The target is a Trm112 family protein from Pseudomonadota, and the binder is a 74-residue miniprotein.

Target sequence: MDRKLLDLLCCPATRQPLALLTADELAAVNRGIAAGGISRIDGTAQQGALDAGLITRDRRTIYRVDDGIPVLLVDEGLAASQWPDLAR

Starting binder: QVEIIEEEKFNEKKGIGYFIFLLPNKVHVVIIFKGKELQIISKNFSSKYPSKSANSPEEQEEIGKKILEEILKQ

Modelled complex:
Amino acid sequence: MDRKLLDLLCCPATRQPLALLTADELAAVNRGIAAGGISRIDGTAQQGALDAGLITRDRRTIYRVDDGIPVLLVDEGLAASQWPDLAR
Amino acid sequence: QVEIIEEEKFNEKKGIGYFIFLLPNKVHVVIIFKGKELQIISKNFSSKYPSKSANSPEEQEEIGKKILEEILKQ
């Protein structure tokens, strides 16, 4: 994902800045998705592994990046509380 | 000239994409779209607009420009 694009983005719900998940964080997110039981904010299941992810400054919400395109739709976000080691 | 498209990307299989506009006031606006939904993101604001008439990246771009023009009138 292009850093210039990342610097222009904000959380669609709260307008917070976004940061890319680190490699270790992305791996943890994807392990949870593969194990099942991960829901989007709209209640639907997240089924596919993420190529990359964006997390809000308050670290409460994760948005997926598909083919370098940030899917910044509130209903499709992932609550970070589903991964206790990411939520602080 | 009211806006300039600096960058665009579209994935036709998933129906998702984005545009980056540079407005005359030097503000960048990113429009993220998926299917019939558009999300306008700027450092100063964000909003969500449904679009039922857009079936192609060209139509999404045209709708995005019209929405940006309405926002700039305020």
């Amino acid at each position: 994902m292009d850093r210039k694009l990342l610097d222009l983005l904000c959380c669609p719900a709260t307008r917070q800045p976004l940061a890319l998940l680190t490699a270790d964080e992305l791996a943890a997110v994807n392990r949870g998705i593969a194990a099942g039981g991960i829901s989007r904010i709209d209640g639907t299941a997240q089924q596919g592994a993420l190529d990359a992810g964006l997390i809000t400054r308050d670290r409460r919400t994760i948005y997926r990046v598909d083919d370098g395109i940030p899917v910044l739709l509130v209903d499709e976000g992932l609550a970070a509380s589903q991964w206790p080691d990411l939520a602080r | 000239q009211v806006e300039i498209i600096e960058e665009e990307k579209f994935n036709e299989k998933k129906g998702i994409g984005y545009f980056i506009f540079l407005l005359p006031n030097k503000v960048h606006v990113v429009i993220i779209f998926k299917g019939k939904e558009l999300q306008i993101i700027s450092k100063n604001f964000s909003s969500k607009y449904p679009s039922k008439s857009a079936n192609s990246p060209e139509e999404q771009e045209e709708i995005g420009k019209k929405i940006l023009e309405e926002i700039l009138k305020q």

The target's site has a nonpolar center, formed by helical L5 and L8 and loop residues including L9, P12, I69, P70, V71, L72 and L73. Its charged residues include D2, K4, R15, R64, D66, D67 and E76. The binder meets this surface mainly with side chains from five strands.

All structures and binding effects here are computed estimates, and only experiments could confirm them. Each round alters the template, the best binder so far, and a variant replaces it only by scoring above it. From here on, residues belong to the binder unless identified as the target's.

## Round 1: E37N+N44K

E37N+N44K scores below the template. E37, on strand 4, only grazes target L73, and loop residue N44 is just within reach of target R15. The variant cannot be placed reliably on the target. A lysine near that arginine may be repelled, but the two substitutions are not tested separately.

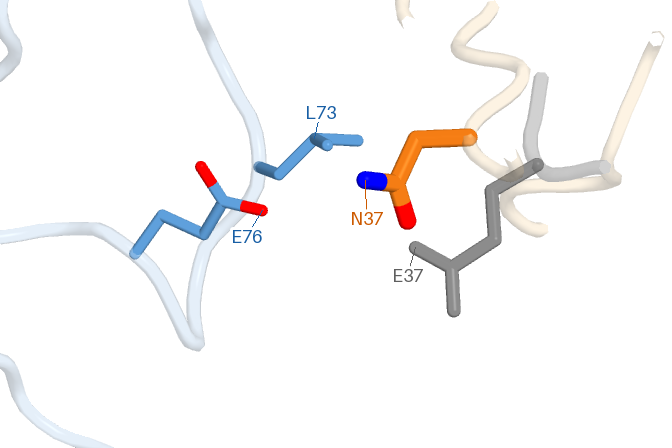
E37N overlaid on the template's pose, with the old side chain gray, the new one orange, and target L73 and E76 blue. Each close-up shows one of several predicted models, with close polar atoms joined by dashes; the text goes by what most predictions agree on, which may be fewer bonds.

## Round 2: H28K+I32L

The predicted effect of H28K+I32L is negative. On strand 3, H28 rests against target L8, and I32 against target P70 and L72. The variant's binding position is uncertain, so the cause can only be inferred: a charged lysine may be a poor neighbor for target L8.

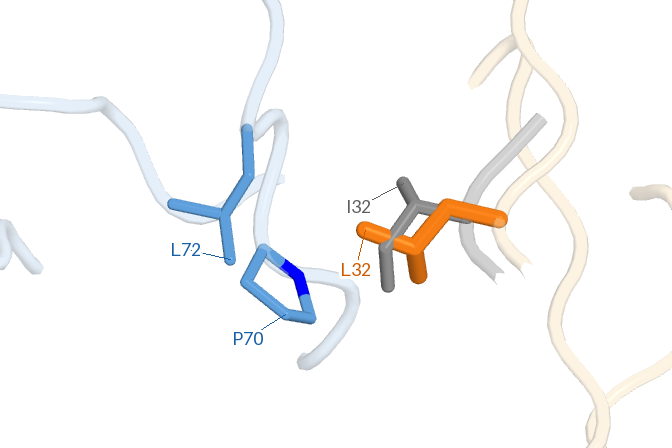
I32L overlaid on the template's pose, beside target P70 and L72.

## Round 3: E7D+E8A+P50K

E7D+E8A+P50K is expected to help, and it becomes the template. On strand 1, the shorter D7 still holds a negative charge near target D2, as E7 does. Positions 8 and 50 make no lasting target contact before or after, so these contacts do not explain the gain.

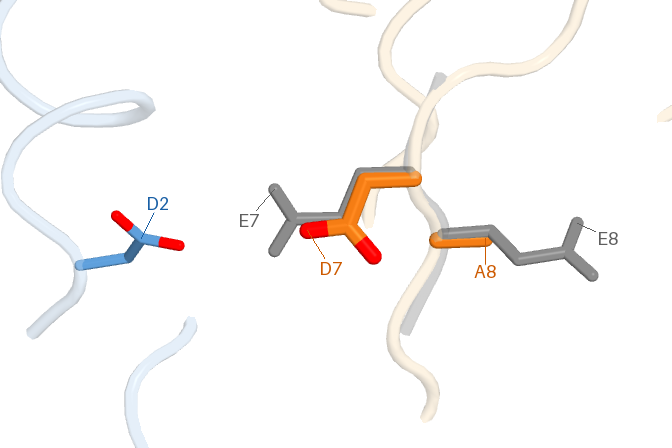
E7D and E8A with target D2.

## Round 4: E37I+S46E

E37I+S46E scores far below the template. In the template, E37 lies against target L73, and S46 on strand 5 hydrogen-bonds to the backbone of target P12. No dependable complex emerges for the variant. Glutamate may fit poorly because it brings charge beside a proline ring and cannot donate a hydrogen bond as serine can.

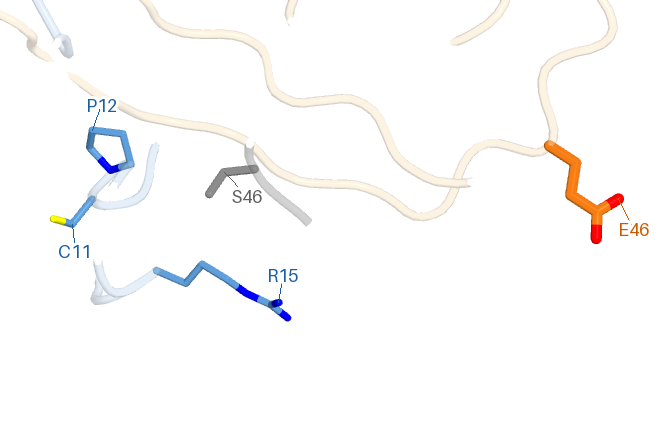
S46E overlaid on the template's pose, near target C11, P12 and R15.

## Round 5: K9I+K43M

K9I+K43M is expected to hurt considerably. K9, on strand 1, touches target D67 and I69, forming both a salt bridge and a backbone hydrogen bond with the aspartate. Loop residue K43 hydrogen-bonds to the backbone of target D7. Neither nonpolar replacement can supply these polar links, which may be why the variant has no well-defined placement.

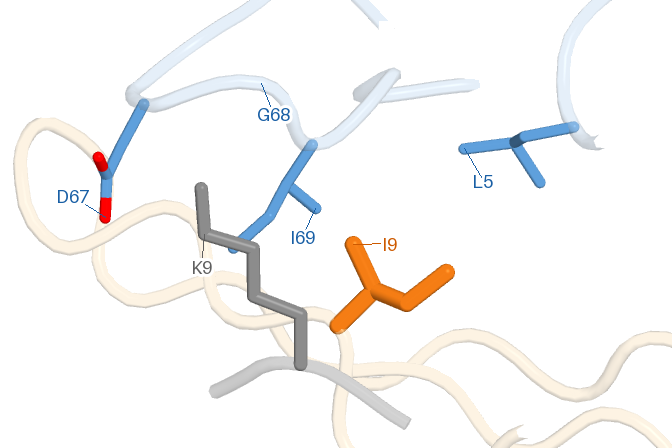
K9I overlaid on the template's pose, near target L5, D67 and I69.

## Round 6: E6D+I32E

For E6D+I32E, the predicted effect is strongly negative. The template's E6, on strand 1, forms a salt bridge with target K4, while I32 covers target P70 and L72. The new contacts are uncertain. Burying a carboxylate on that nonpolar patch is probably costly, and the shorter D6 may also reach the lysine less easily.

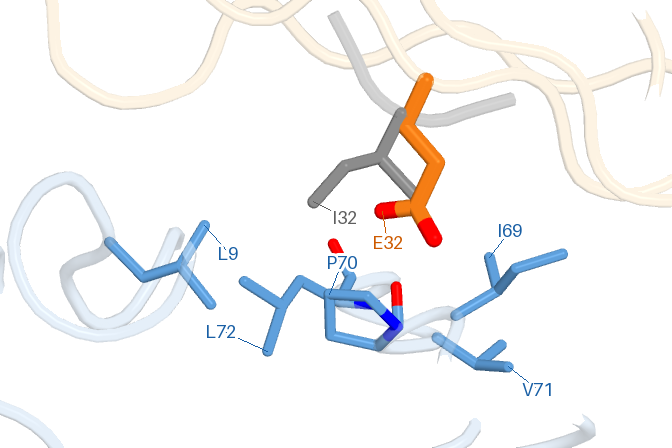
I32E overlaid on the template's pose, among target L9, P70 and L72.

## Round 7: I20L+H28F

I20L+H28F scores far below the template. I20, on strand 2, sits against target L5 and L8, and H28 also meets target L8. Both replacements are hydrophobic, yet the variant finds no convincing position, suggesting that shape matters as well as greasiness along this helix.

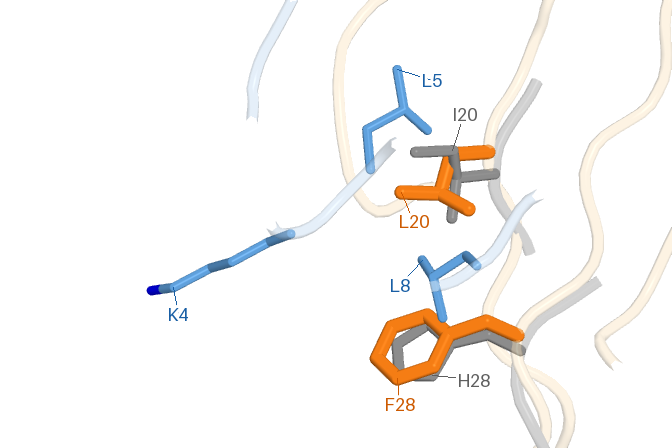
I20L and H28F with target K4, L5 and L8.

## Round 8: D7Y+K9Q+I41V+S46W

The predicted effect of D7Y+K9Q+I41V+S46W is large and negative. D7Y removes a like charge near target D2, but K9Q removes the charge that pairs with target D67. I41V shortens a strand 4 side chain touching target L9, P12 and L72, and S46W puts a bulky ring where serine bonds to target P12. Without a reliable complex, these effects cannot be separated.

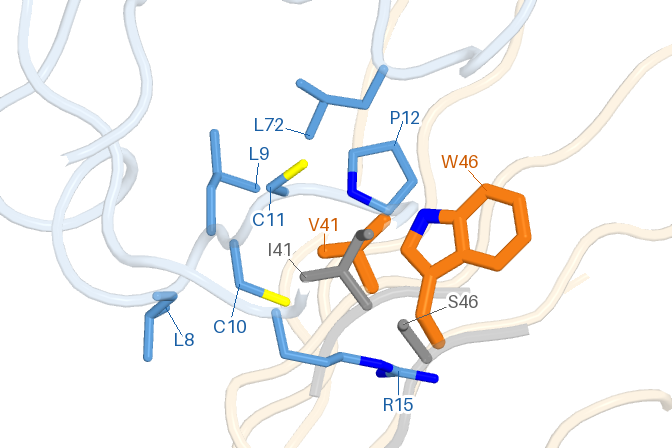
I41V and S46W with target L9, P12, R15 and L72.

## Round 9: E37N+I40V+S46V+S51I

E37N+I40V+S46V+S51I scores above the template and replaces it. V46 trades serine's hydrogen bond for packing against target P12, a plausible match between a small nonpolar group and a proline ring. N37 keeps the contact with target L73, while positions 40 and 51 have no persistent partner in the target.

Elsewhere, K34 gains contact with target V71, Q39 and I41 leave target P12, and K48 loses its salt bridge to target D75. No single substitution can be credited.

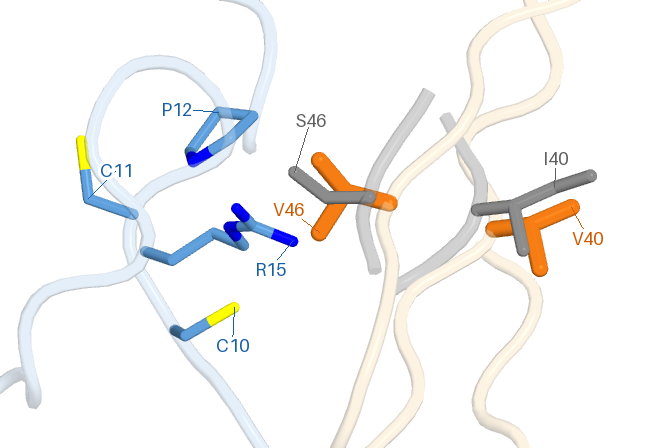
S46V and I40V with target C10, C11, P12 and R15.

## Round 10: K9T+Y18M

K9T+Y18M is expected to hurt. T9 still touches target I69 but loses all of lysine's links to target D67. On strand 2, M18 retains tyrosine's contacts with target L5 and I69 and adds target P70. E6 also parts from target K4, and I20 from target L5. These losses seem to outweigh the added packing and the departure of D7 from target D2.

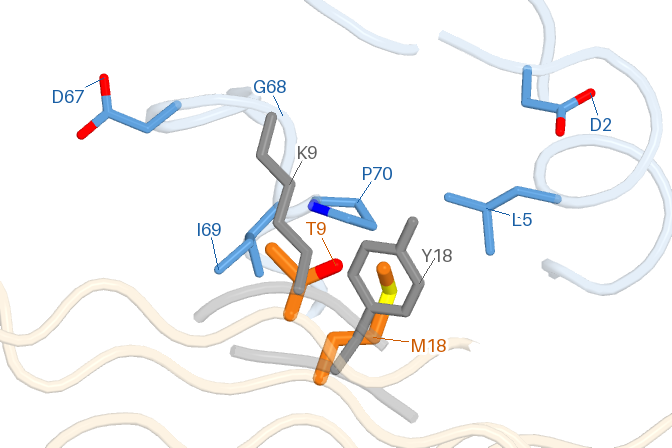
Y18M and K9T with target L5, D67, I69 and P70.

## Round 11: Y18Q+I32L

Y18Q+I32L scores below the template. Both positions keep their partners: target L5 and I69 for Q18, and target P70 and L72 for L32. Q39 gains packing and a backbone hydrogen bond with target L72, but E6 loses its salt bridge and K9 its hydrogen bond to the backbone of target D67. Polar glutamine may cover the nonpolar patch less well than an aromatic ring.

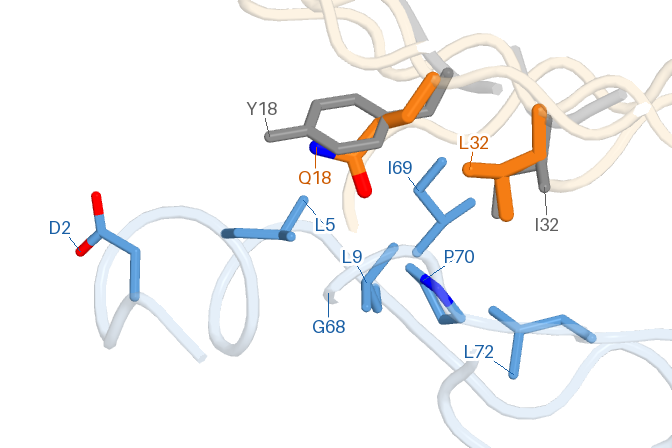
Y18Q and I32L with target L5, I69, P70 and L72.

## Round 12: K9F+F10Y+K14T+V30G

K9F+F10Y+K14T+V30G has a strongly negative predicted effect. In the template, V30 on strand 3 nestles against target L5, L8 and L9, loop residue K14 leans on target D66, and F10 only brushes target I69. The variant's placement is unresolved. Glycine probably leaves a central cavity, and F9 cannot form the salt bridge to target D67.

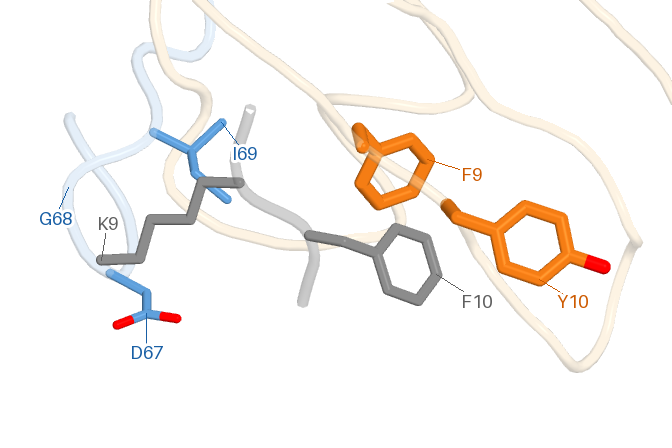
K9F and F10Y overlaid on the template's pose, near target D67, G68 and I69.

## Round 13: D7Y+H28E+I32L

D7Y+H28E+I32L is expected to hurt. Y7 removes the like charge near target D2 without finding a partner, and E28 keeps the contact with target L8 while adding a salt bridge to target K4. L32 stays on target P70 and L72, and Q39 replaces I41 against that leucine. These mostly reasonable contacts do not explain the loss, so a new salt bridge is no guarantee of improvement.

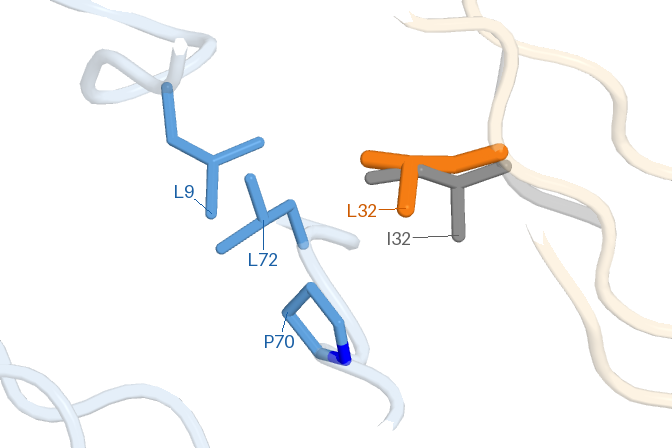
I32L with target L9, P70 and L72.

## Round 14: E6W+K14N+Y18F+H28V

E6W+K14N+Y18F+H28V scores far below the template. E6W and K14N remove charges complementary to target K4 and D66. Y18F deletes the hydroxyl from the ring covering target L5 and I69, and H28V shrinks the side chain on target L8. Lost charge pairing is one possible cause, but the modelled complex is too uncertain to tell.

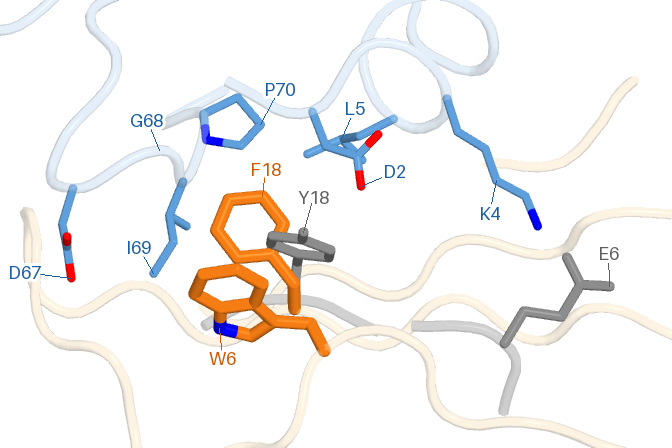
Y18F and E6W overlaid on the template's pose, near target K4, L5 and I69.

## Round 15: E6D+K9T+F10I+K14R

E6D+K9T+F10I+K14R is expected to hurt substantially. D6 and R14 preserve the charges facing target K4 and D66 but alter their reach, and F10I changes a residue at the fringe of target I69. No trustworthy arrangement emerges. As in round 10, threonine removes the positive partner of target D67, which likely contributes.

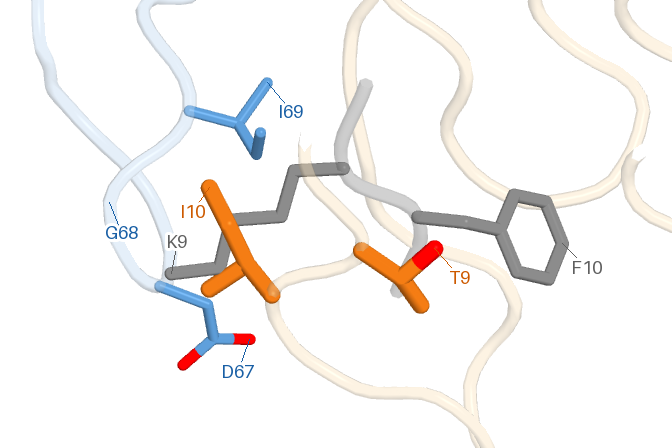
K9T and F10I with target D67, G68 and I69.

## Round 16: E6H+K34R+F45W

The predicted effect of E6H+K34R+F45W is strongly negative. K34, on strand 3, lies against target V71, L73 and E76 and forms a salt bridge with the glutamate. Of these, R34 keeps only target V71, while remaining near the like charge of target R64. H6 loses the salt bridge to target K4, and W45, like F45, scarcely reaches target R15.

K9 also loses its packing and salt bridge with target D67, as K14 shifts there from target D66, and Q39 gains a hydrogen bond to the backbone of target L72. The disrupted charge pairs plausibly account for the decline.

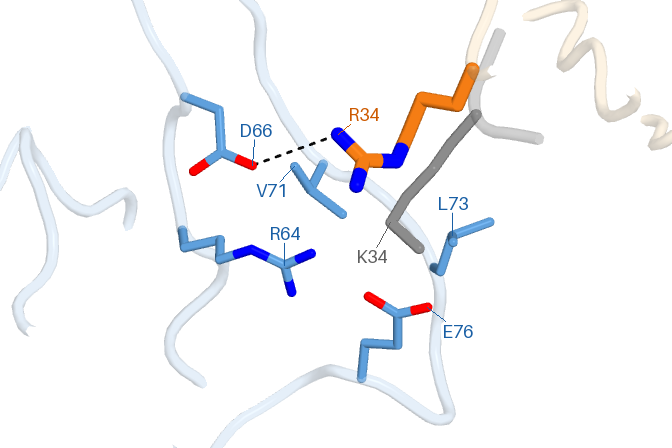
K34R with target R64, V71, L73 and E76.

## Round 17: D7A+I16V+K34I+F45V

D7A+I16V+K34I+F45V scores far below the template. I16V trims a strand 2 side chain that meets target D66 and I69, and I34 cannot pair with the charge of target E76. F45V alters only a marginal contact with target R15. The variant has no clear binding position, and removing like charges near target D2 and R64 apparently does not compensate.

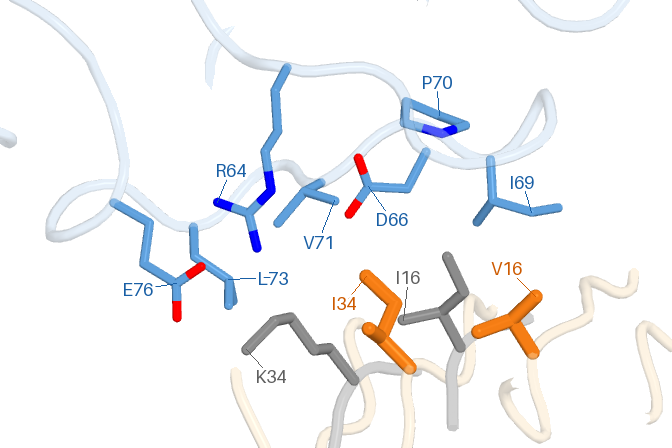
K34I and I16V with target R64, D66, I69 and E76.

## Round 18: I32L+S47K

The predicted effect of I32L+S47K is positive, and both substitutions are carried forward. L32 keeps the contacts with target P70 and L72, while position 47 on strand 5 has no regular target contact before or after. Q39 takes over from I41 against target L72 and hydrogen-bonds to its backbone, and H28 gains contact with target K4.

I32L also appears in rounds 2, 11 and 13, so those losses may stem from its companion substitutions. Its own effect is never isolated.

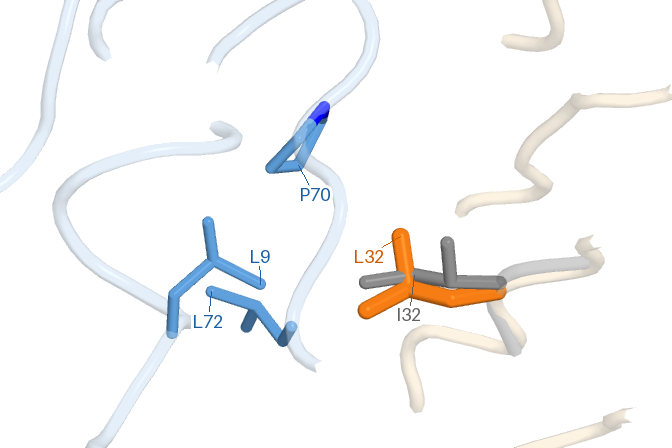
I32L beside target L9, P70 and L72.

## Round 19: D7L+K9R+K43R+F45Y

D7L+K9R+K43R+F45Y is expected to hurt greatly. D7L removes the acid near target D2, and positions 43 and 45 only skim target R15 in the template. R9 keeps its charge but may not reproduce lysine's fit to target D67. With no reliable placement for the variant, that explanation remains tentative.

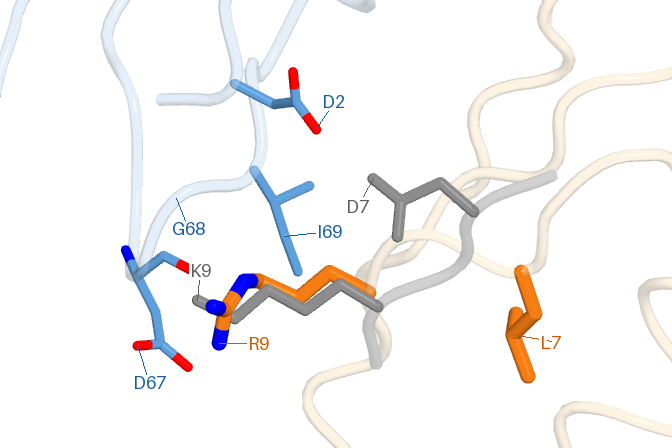
K9R and D7L with target D2, D67 and I69.

## What the target wants

The best design is the round 18 template, which scores far above the start and carries E7D+E8A+I32L+E37N+I40V+S46V+S47K+P50K+S51I.

Final binder: QVEIIEDAKFNEKKGIGYFIFLLPNKVHVVILFKGKNLQVISKNFVKKYKIKSANSPEEQEEIGKKILEEILKQ

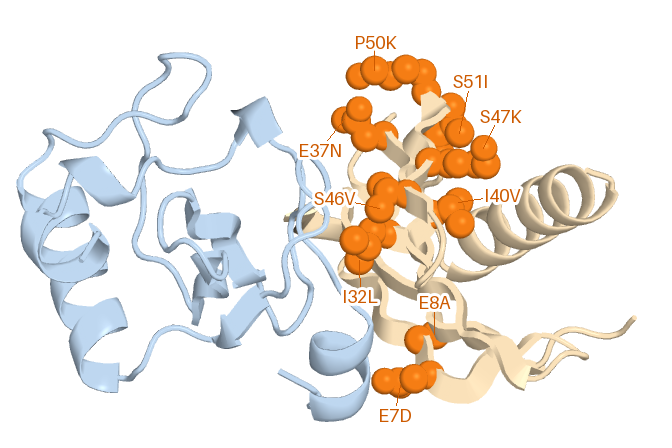
The final complex, with the target pale blue, the binder pale orange, and side chains that differ from the start as orange spheres.

In this confidently modelled complex, the predictions favor a closely fitted nonpolar center. Y18, I20, H28 and V30 cover target L5, L8 and L9, with I41 also reaching the last of these. I16 and Y18 meet target I69, and L32 covers target P70 and L72, where Q39 adds a backbone hydrogen bond. The preferred pattern is tyrosine at 18, histidine at 28, and branched aliphatic side chains at 16, 20, 30, 32 and 41, with a small uncharged residue such as valine at 46 against target P12.

Around the center, the predictions favor complementary charges of suitable reach: E6 for target K4, K9 for target D67, K14 for target D66, and K34 for target E76. Every variant that replaces one of these scores lower, even when charge is conserved, although always alongside other substitutions. With the same caveat, the predictions argue against an acid at 32, glycine at 30, and a charged or bulky residue at 46.